Reshaping a nanobody against a GTP-binding protein

The surface covered by the binder lay in the C-terminal part of the target, a GTP-binding protein. A short strand ran through it, flanked by helices and loops, forming a largely nonpolar floor with acidic side chains along one edge and basic ones along another. The binder was a nanobody of 125 residues, numbered sequentially here and not by an antibody scheme.

Target sequence: MSDTKKPEKPLVLKVLTAGEGGVGKTTLLHRYIEGEFQANTKMTIGVQFFLKELELNSKKVILQIWDFGGQERFRMLLKSYANGAKGALLLFDLTRPLTLDRIDEWVNICRSDDPDLPIIFLGTKFDLKDQVSIEDDYILEFVERFNLVTYLKTSSKSGRNVHKSFEILSENILKHLELI

Starting nanobody: QVQLQESGGGLVQPGSSLRLSCAASGFTFSEEDMHWVRQAPGKGPEWVSIISEDGDYTNYATSVKGRFSISRDNPSKTLYLQMNSLRPEDSAVYYCARGPIWPPRRLRELSPDYRGQGTQVTVSS

This is the structural model for those sequences.
Amino acid sequence: MSDTKKPEKPLVLKVLTAGEGGVGKTTLLHRYIEGEFQANTKMTIGVQFFLKELELNSKKVILQIWDFGGQERFRMLLKSYANGAKGALLLFDLTRPLTLDRIDEWVNICRSDDPDLPIIFLGTKFDLKDQVSIEDDYILEFVERFNLVTYLKTSSKSGRNVHKSFEILSENILKHLELI
Amino acid sequence: QVQLQESGGGLVQPGSSLRLSCAASGFTFSEEDMHWVRQAPGKGPEWVSIISEDGDYTNYATSVKGRFSISRDNPSKTLYLQMNSLRPEDSAVYYCARGPIWPPRRLRELSPDYRGQGTQVTVSS
Repeated sequence: MSDTKKPEKPLVLKVLTAGEGGVGKTTLLHRYIEGEFQANTKMTIGVQFFLKELELNSKKVILQIWDFGGQERFRMLLKSYANGAKGALLLFDLTRPLTLDRIDEWVNICRSDDPDLPIIFLGTKFDLKDQVSIEDDYILEFVERFNLVTYLKTSSKSGRNVHKSFEILSENILKHLELI
Repeated sequence: QVQLQESGGGLVQPGSSLRLSCAASGFTFSEEDMHWVRQAPGKGPEWVSIISEDGDYTNYATSVKGRFSISRDNPSKTLYLQMNSLRPEDSAVYYCARGPIWPPRRLRELSPDYRGQGTQVTVSS
């Protein structure tokens, strides 16, 4: 490690993973943190988070990634868990159009503390592209309507865009906080 | 340094074809999804097409579906857009872009790391 990194405190960013049940929230997180430091600190209220260290624009960043998996039906409770978040990944399943039905509710949960919170929109399970039934320009209407940062297609099986989605989220959080 | 350079635009008559190219460098082209986006004078930007990093998935805006074909050559780090049956409403500056499908409003905010400078296509009788 260089001497310039020893005096720097790592910036800790709370980020959320959100979306309907079965869209692959936990699977995305496990793929992202595979082969790196894994901290699974459960809160007393049953929501867990993972820690991932990364370097972006020469800054040391620690992502504290909250996994809402298994709690999707308790949306009002999730608003309290969203407190202090600096960004979110919002997931839907490219093979299941019904996972788009409540995106407005998920945006409201993620932005309960910050109405301008950066959100990346992820279409998951792209490895099943023969079963993709959702048009990209329809998805872009959601991106425009909710002022989301961008839209990516991901596959946790192949790793497609998994690391890229967290990198883009982190860059946009840093810009939102005026740290870059 | 990431660089994206579009070429192949021009002035053509309706019904003509053009092939746009985008030369890429400074990043691992074969690991990135690539896109075409366009912006006409007096209009907001419009997403046109996507191709996945391996070329196995493509999709198009409904306004161009059936007339445009996106392709890529990963060894030469080049993205293409074959535009057939061109119409006056296809007149725009065409940009290649890397990675995510950016909302059209953010096209001008993208750094040069994500978007080229564009190539002009003009279709007029």

The structures and the effects on binding all came from prediction, so they are plausible guesses and not measurements.

At the start, the binder's CDR3 lay across the floor, with P100 to P103 covering target residues L140, V143 and V149 to L152. Around it, binder E32 formed a salt bridge with target K164, binder D33 and E53 with target R160, and binder K65 with target E135. Each trial was compared with the reference, meaning the best design up to that point.

1. E53->Q + R98->Q + Y114->H was predicted to diminish binding. In the reference, binder E53 paired with target R160, binder R98 sat near the like-charged target K164, and binder Y114 grazed target E171. The variant could not be placed reliably on the target. Losing the salt bridge may have outweighed any relief of repulsion, but the edits were not separated.

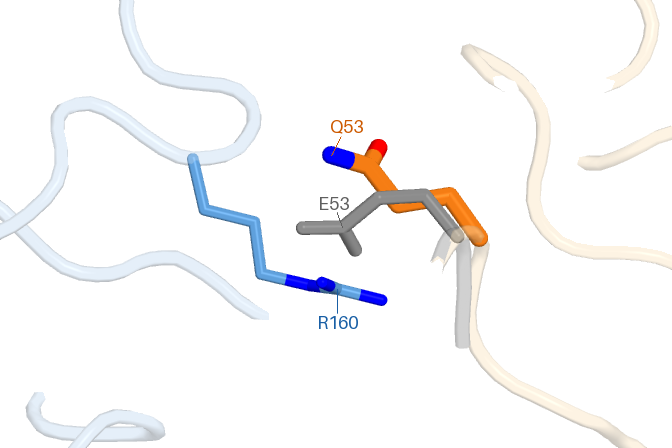
E53->Q beside target R160, with the old side chain in gray, the new one in orange and the target residue in blue. Dashes in these pictures mark polar contacts in a single prediction; the description keeps to bonds found in a majority of the models.

2. With P103->S, the nanobody was expected to be a weaker binder. This CDR3 proline had rested against target V143, V149 and T150, and no dependable complex emerged with serine. A small polar side chain was probably a poor cover for that mostly nonpolar patch.

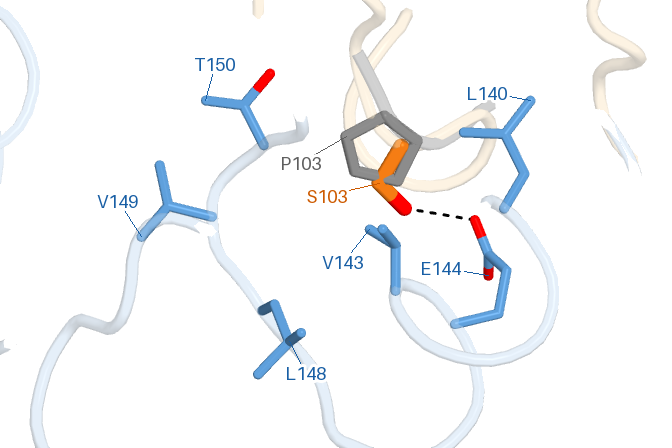
P103->S with target V143, V149, T150 and their neighbours.

3. P103->I was also predicted to diminish binding. Isoleucine offered nonpolar surface to the same target patch, yet the binder's position was again uncertain. Hydrophobicity alone was evidently not enough, and a side chain branched so near the backbone may have fitted the loop badly.

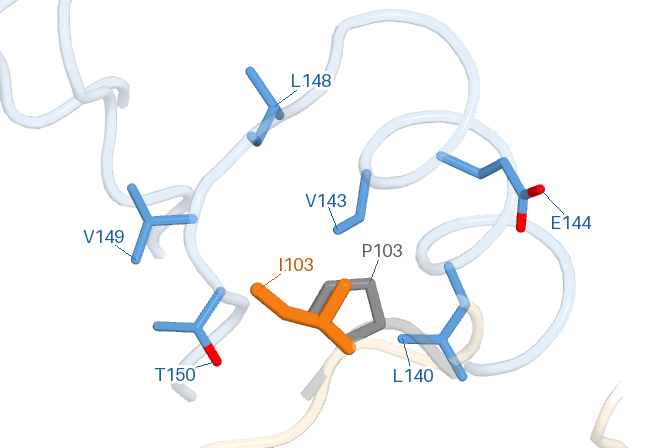
P103->I among target L140, V143, E144 and L148 to T150.

4. D56->Q + P100->W + I101->Y gave what was expected to be a weaker binder. Binder D56, in CDR2, had only brushed target K129, but the CDR3 residues were central. P100 lay against target T150, L152 and I168, while I101 met target D136, L140 and Y151 and hydrogen-bonded through its backbone to T150 and Y151. No clear binding mode remained, perhaps because the aromatic rings crowded the loop away from the strand.

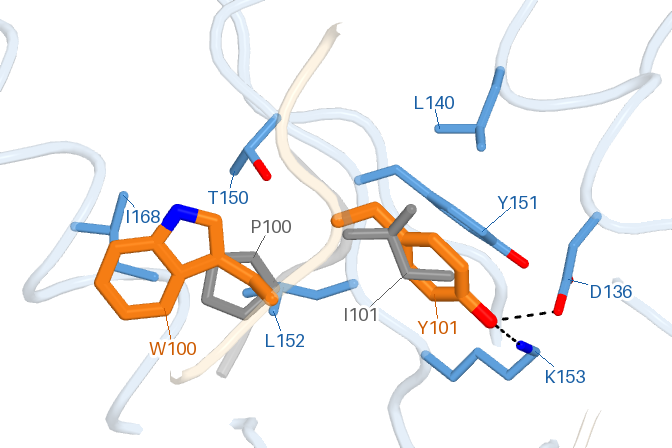
P100->W + I101->Y with target D136, L140, T150 to K153 and I168.

5. The prediction for R106->F was diminished binding. The CDR3 arginine had hydrogen-bonded to the backbone of target V149, which a phenyl ring cannot do. That loss was a possible cause, although the variant's placement was too doubtful to show where the ring went. The starting design remained the reference.

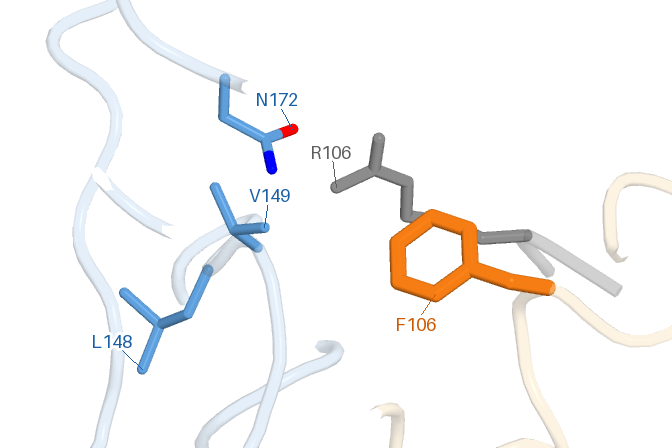
R106->F near target L148, V149 and N172.

6. G99->I was predicted to boost binding, and it became the reference. The CDR3 glycine had made no lasting contact, whereas isoleucine leaned on target T150. Its neighbours adjusted: binder P100 moved from target T150 and L152 to L140 and Y151, and the backbone of binder R98 gained a hydrogen bond to target K164. Framework W47 lost touch with target D137. The new side chain plausibly filled a gap while restraining a flexible part of the loop.

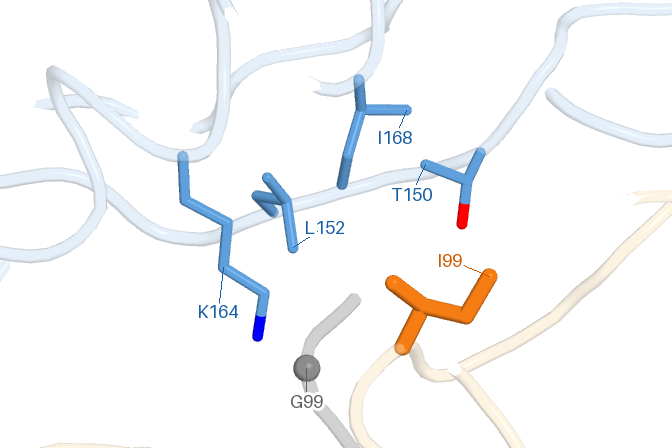
G99->I with target T150, L152, K164 and I168.

7. After I99->F, the design was expected to be a much weaker binder. Isoleucine had fitted against target T150, but with phenylalanine the complex had no well-defined arrangement. Taken with the glycine result, this suggested a space that suited a medium aliphatic side chain and could not take a rigid ring.

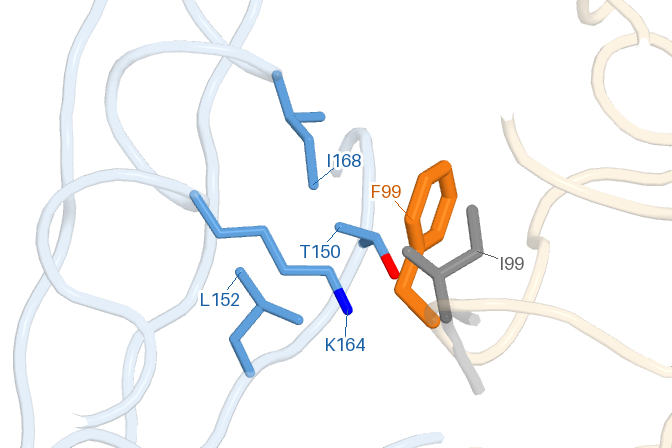
I99->F with target T150, L152, K164 and I168.

8. R106->W was predicted to boost binding and was carried forward with I99. In the reference, the arginine simply lay against target V149. Tryptophan kept that contact, extended to target P118 and N147, and hydrogen-bonded to the N147 backbone. Binder R105 also gained a salt bridge with target D116, and binder E109 settled against target K175. An indole combines a broad face with a hydrogen-bond donor, which may explain the contrast with phenylalanine in trial 5, although that variant also lacked I99.

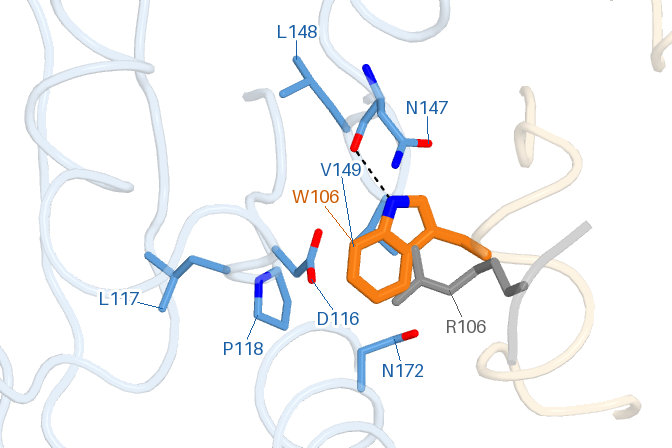
R106->W with target D116 to P118, N147 to V149 and N172.

9. P103->L + R108->S + E109->R was expected to make a stronger binder, and all three CDR3 edits entered the reference. Proline had by then touched only target V143, while leucine reached E144 and N147 as well. Binder R109 kept the glutamate's contact and backbone hydrogen bond with target K175 and added contact with target H176. Binder position 108 had no persistent partner before or after. Elsewhere, binder I101 met target E144, and binder R105 hydrogen-bonded to target H176. Wider coverage was a likely reason for the gain, but no single edit could be credited.

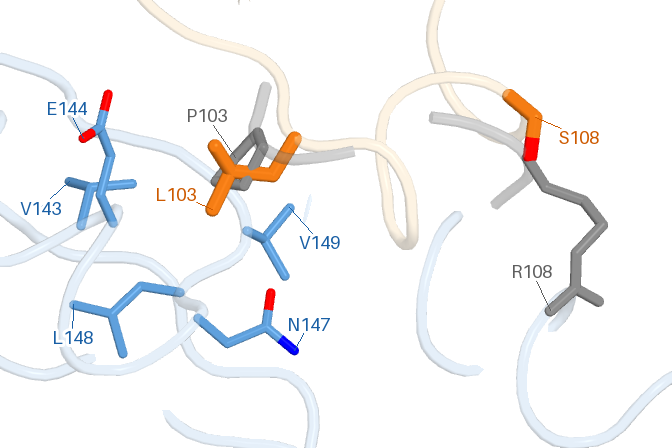
P103->L + R108->S with target V143, E144 and N147 to V149.

10. W106->L was predicted to diminish binding sharply. Tryptophan had covered target P118, L148 and V149, with hydrogen bonds to N147 and to the backbones of N147 and L148. Leucine retained only the V149 contact. The links from binder I101 to target E144 and from binder R105 to target H176 also disappeared, although binder Y57 gained a hydrogen bond to target D136. Leucine seemed to lack both the reach and the polar group that this site favored.

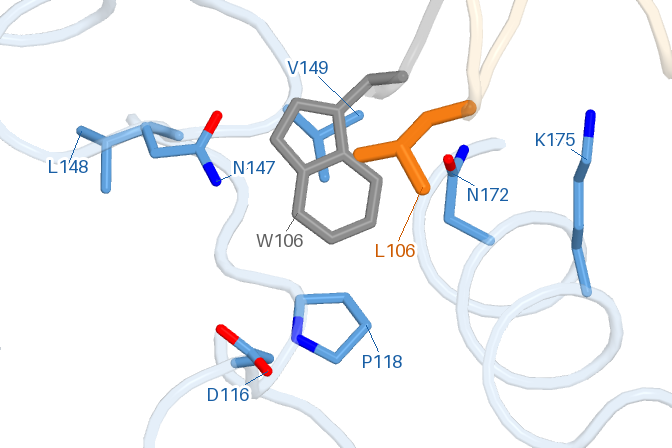
W106->L with target P118, N147 to V149 and surrounding residues.

11. A much weaker binder was expected from Y57->Q. The CDR2 tyrosine had lain against target F126 and K129, and glutamine held only K129. The hydrogen bond from binder D33 to target N161 was lost too, and CDR3 contacts were reshuffled around target N147, K175 and H176. Since this was a lone edit, the aromatic contact with target F126 looked like an important support outside CDR3.

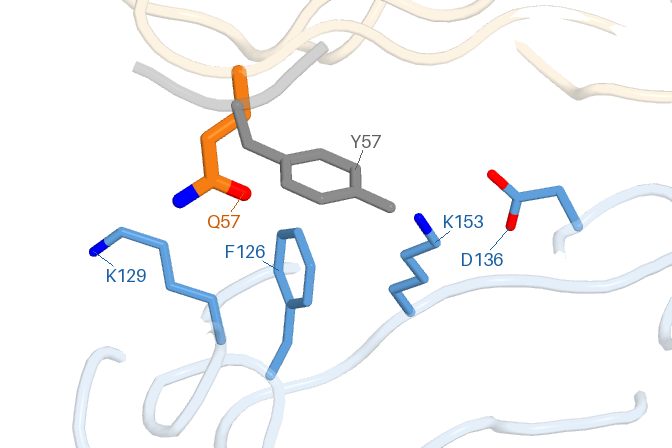
Y57->Q with target F126, K129, D136 and K153.

12. W106->F was predicted to diminish binding, though less severely than leucine had. Phenylalanine still covered target P118 and N147 to V149, but it made none of the tryptophan's hydrogen bonds. Binder I101 and R105 again lost target E144 and H176, respectively. The series suggested that an aromatic face supplied part of the benefit, with the indole's greater size and hydrogen bonding supplying the rest.

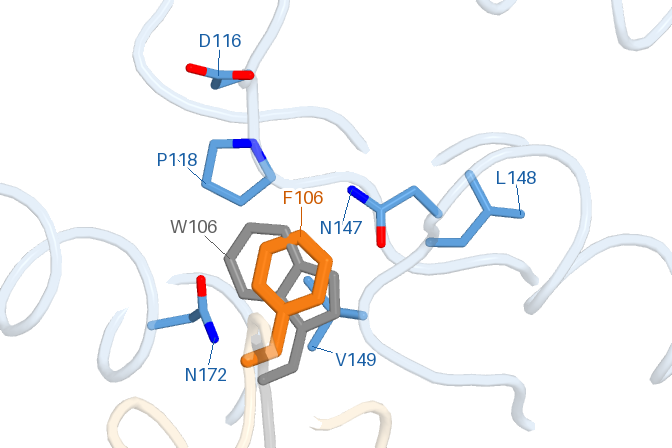
W106->F with target D116, P118, N147 to V149 and N172.

13. The variant S52->Y + R98->Y + P100->L was expected to be a far weaker binder. The nanobody shifted on the target. In CDR2, Y52 lay against target F126 and R160, where serine had only skimmed R160. However, binder Y98 lost the backbone hydrogen bond to target K164, and binder L100 traded the proline's contacts with target L140 and Y151 for a backbone hydrogen bond to T150. Binder W102 gained target V143 and V149, but binder D33, I50 and I99 let go of target N161, K153 and T150, respectively. The new contacts apparently did not repay the disturbance.

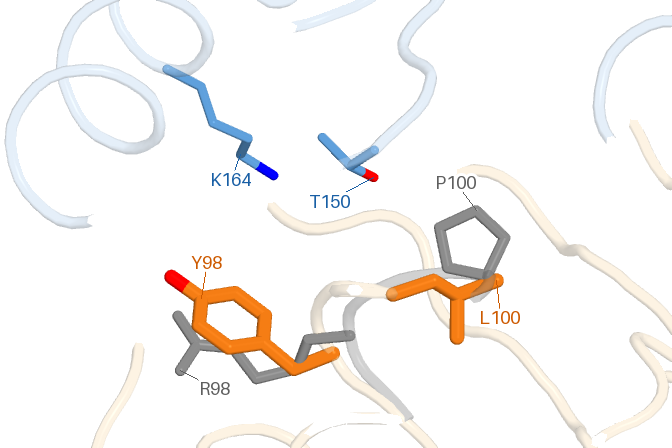
R98->Y + P100->L with target T150 and K164, the old binder superimposed on the new pose.

14. D33->R was predicted to diminish binding greatly. The CDR1 aspartate had formed a salt bridge with target R160 and a hydrogen bond with target N161. With the charge reversed, no trustworthy placement was found. The simplest reading was that a long, positive side chain beside target R160 replaced attraction with repulsion and crowding.

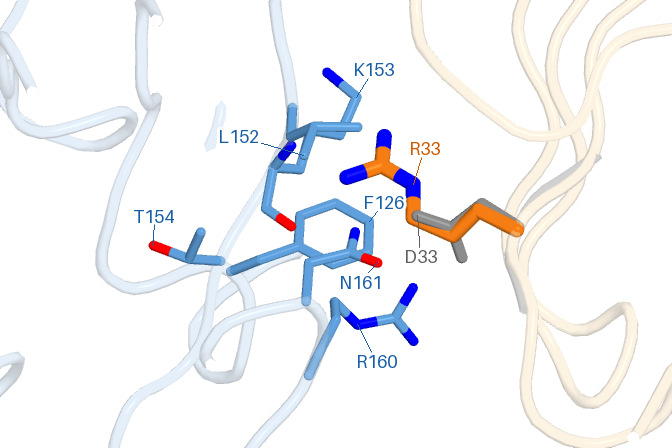
D33->R, superimposed on the earlier design's pose, with target F126, L152 to T154, R160 and N161.

15. The reversion I99->G was expected to leave a much weaker binder. It removed the side chain that met target T150, and the nanobody no longer had a convincing position. This agreed with trial 6 and indicated that the later CDR3 edits had not made the isoleucine dispensable.

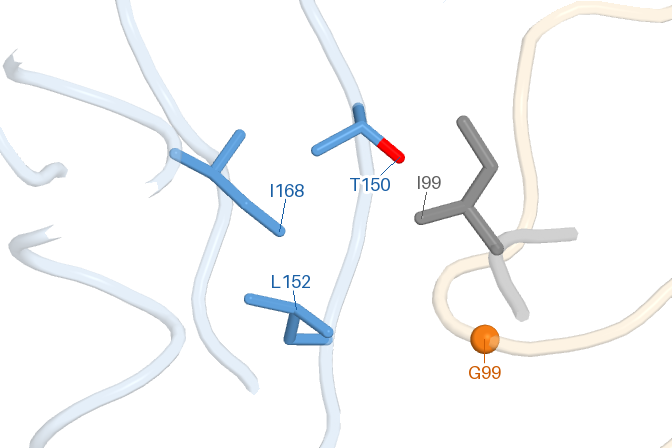
I99->G with target T150, L152 and I168.

16. For Y57->E + R105->Y + W106->M, binding was predicted to diminish steeply. Binder E57 gave up target F126 and K129 for a salt bridge with target R160. Binder Y105 hydrogen-bonded to the backbones of target V143 and L148 instead of to H176, and binder M106 made only glancing contacts in place of the tryptophan's broad ones. The whole nanobody moved, and framework W47 left target D136 and L140. Replacing either aromatic residue alone had already been costly, so both losses probably contributed.

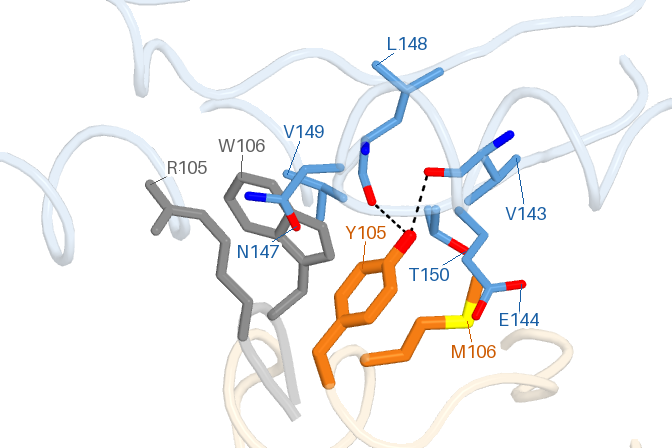
R105->Y + W106->M with target V143, E144 and N147 to T150, the old binder superimposed on the new pose.

17. I99->G + W106->R + E-for-R at binder position 109 (R109->E), each restoring a starting residue, was expected to give a far weaker binder. The side chains removed had covered target T150, the patch around P118 and V149, and K175 and H176. The resulting complex was too uncertain to interpret. Glycine alone had done comparable damage in trial 15, so little could be learned about the other edits.

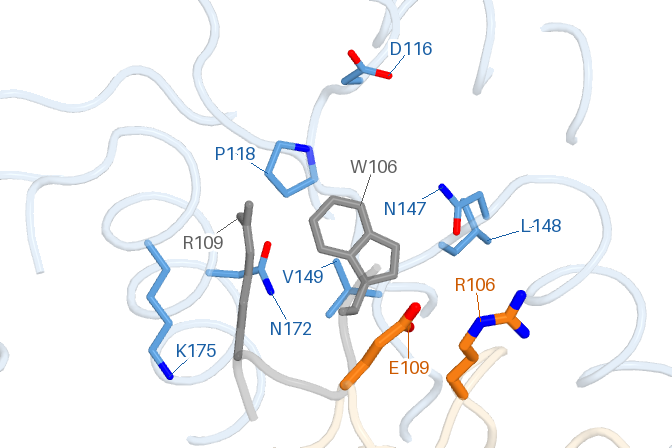
W106->R + R109->E, superimposed on the earlier design's pose, with target P118, N147 to V149 and K175.

18. E53->K + I101->H + L110->I was predicted to diminish binding substantially. Binder K53 still touched target R160, but the salt bridge was gone. Binder I101 had nestled among target L140, V143, E144 and T150, with a backbone hydrogen bond to T150, whereas histidine scarcely reached T150. Binder position 110 was peripheral with either residue. Binder I50, I99 and R105 also lost contacts. The charge reversal and the polar ring in a nonpolar site were the likeliest causes, though their shares were unknown.

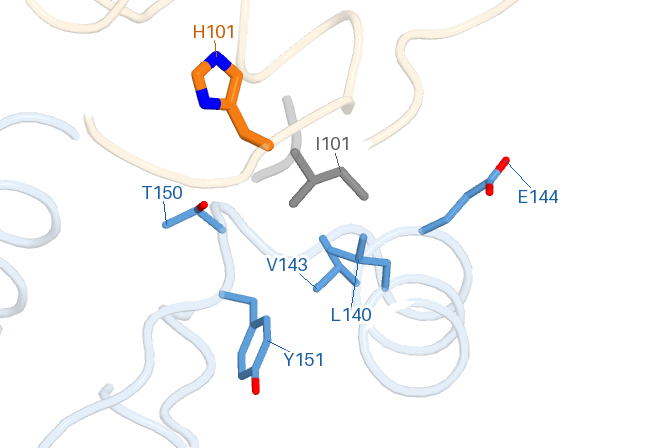
I101->H with target L140, V143, E144, T150 and Y151.

The best design was that of trial 9, carrying G99->I + P103->L + R106->W + R108->S + E109->R. It was expected to be a much stronger binder than the starting nanobody, and its interface was predicted with confidence.

Final nanobody: QVQLQESGGGLVQPGSSLRLSCAASGFTFSEEDMHWVRQAPGKGPEWVSIISEDGDYTNYATSVKGRFSISRDNPSKTLYLQMNSLRPEDSAVYYCARIPIWLPRWLSRLSPDYRGQGTQVTVSS

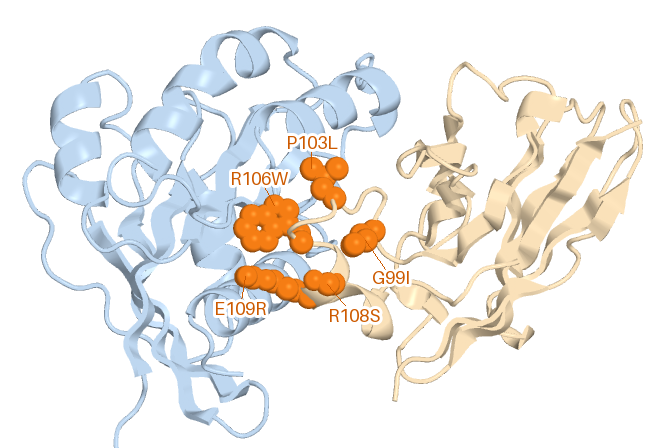
The final complex, with the target in pale blue, the binder in pale orange and the side chains that differ from the start as orange spheres.

The predictions favored a CDR3 that covered the target's nonpolar floor with moderately sized aliphatic side chains: binder I99 on target T150, binder P100 on target L140 and Y151, and binder I101 among target L140, V143 and T150. Leucine suited binder position 103, although it was tested only alongside other edits. At binder position 106, tryptophan was preferred, spanning target P118 to V149's loop and hydrogen-bonding to that loop's backbone. Around the rim, the favored design kept an aromatic residue at binder position 57 against target F126, and acidic residues at binder positions 33 and 53 facing target R160.

The predictions argued against glycine or phenylalanine at binder position 99, serine or isoleucine at 103, smaller substitutes for W106, and positive charge opposite target R160. Bulkier or more polar residues at binder positions 100 and 101 also looked unfavorable, though that evidence came only from combined edits.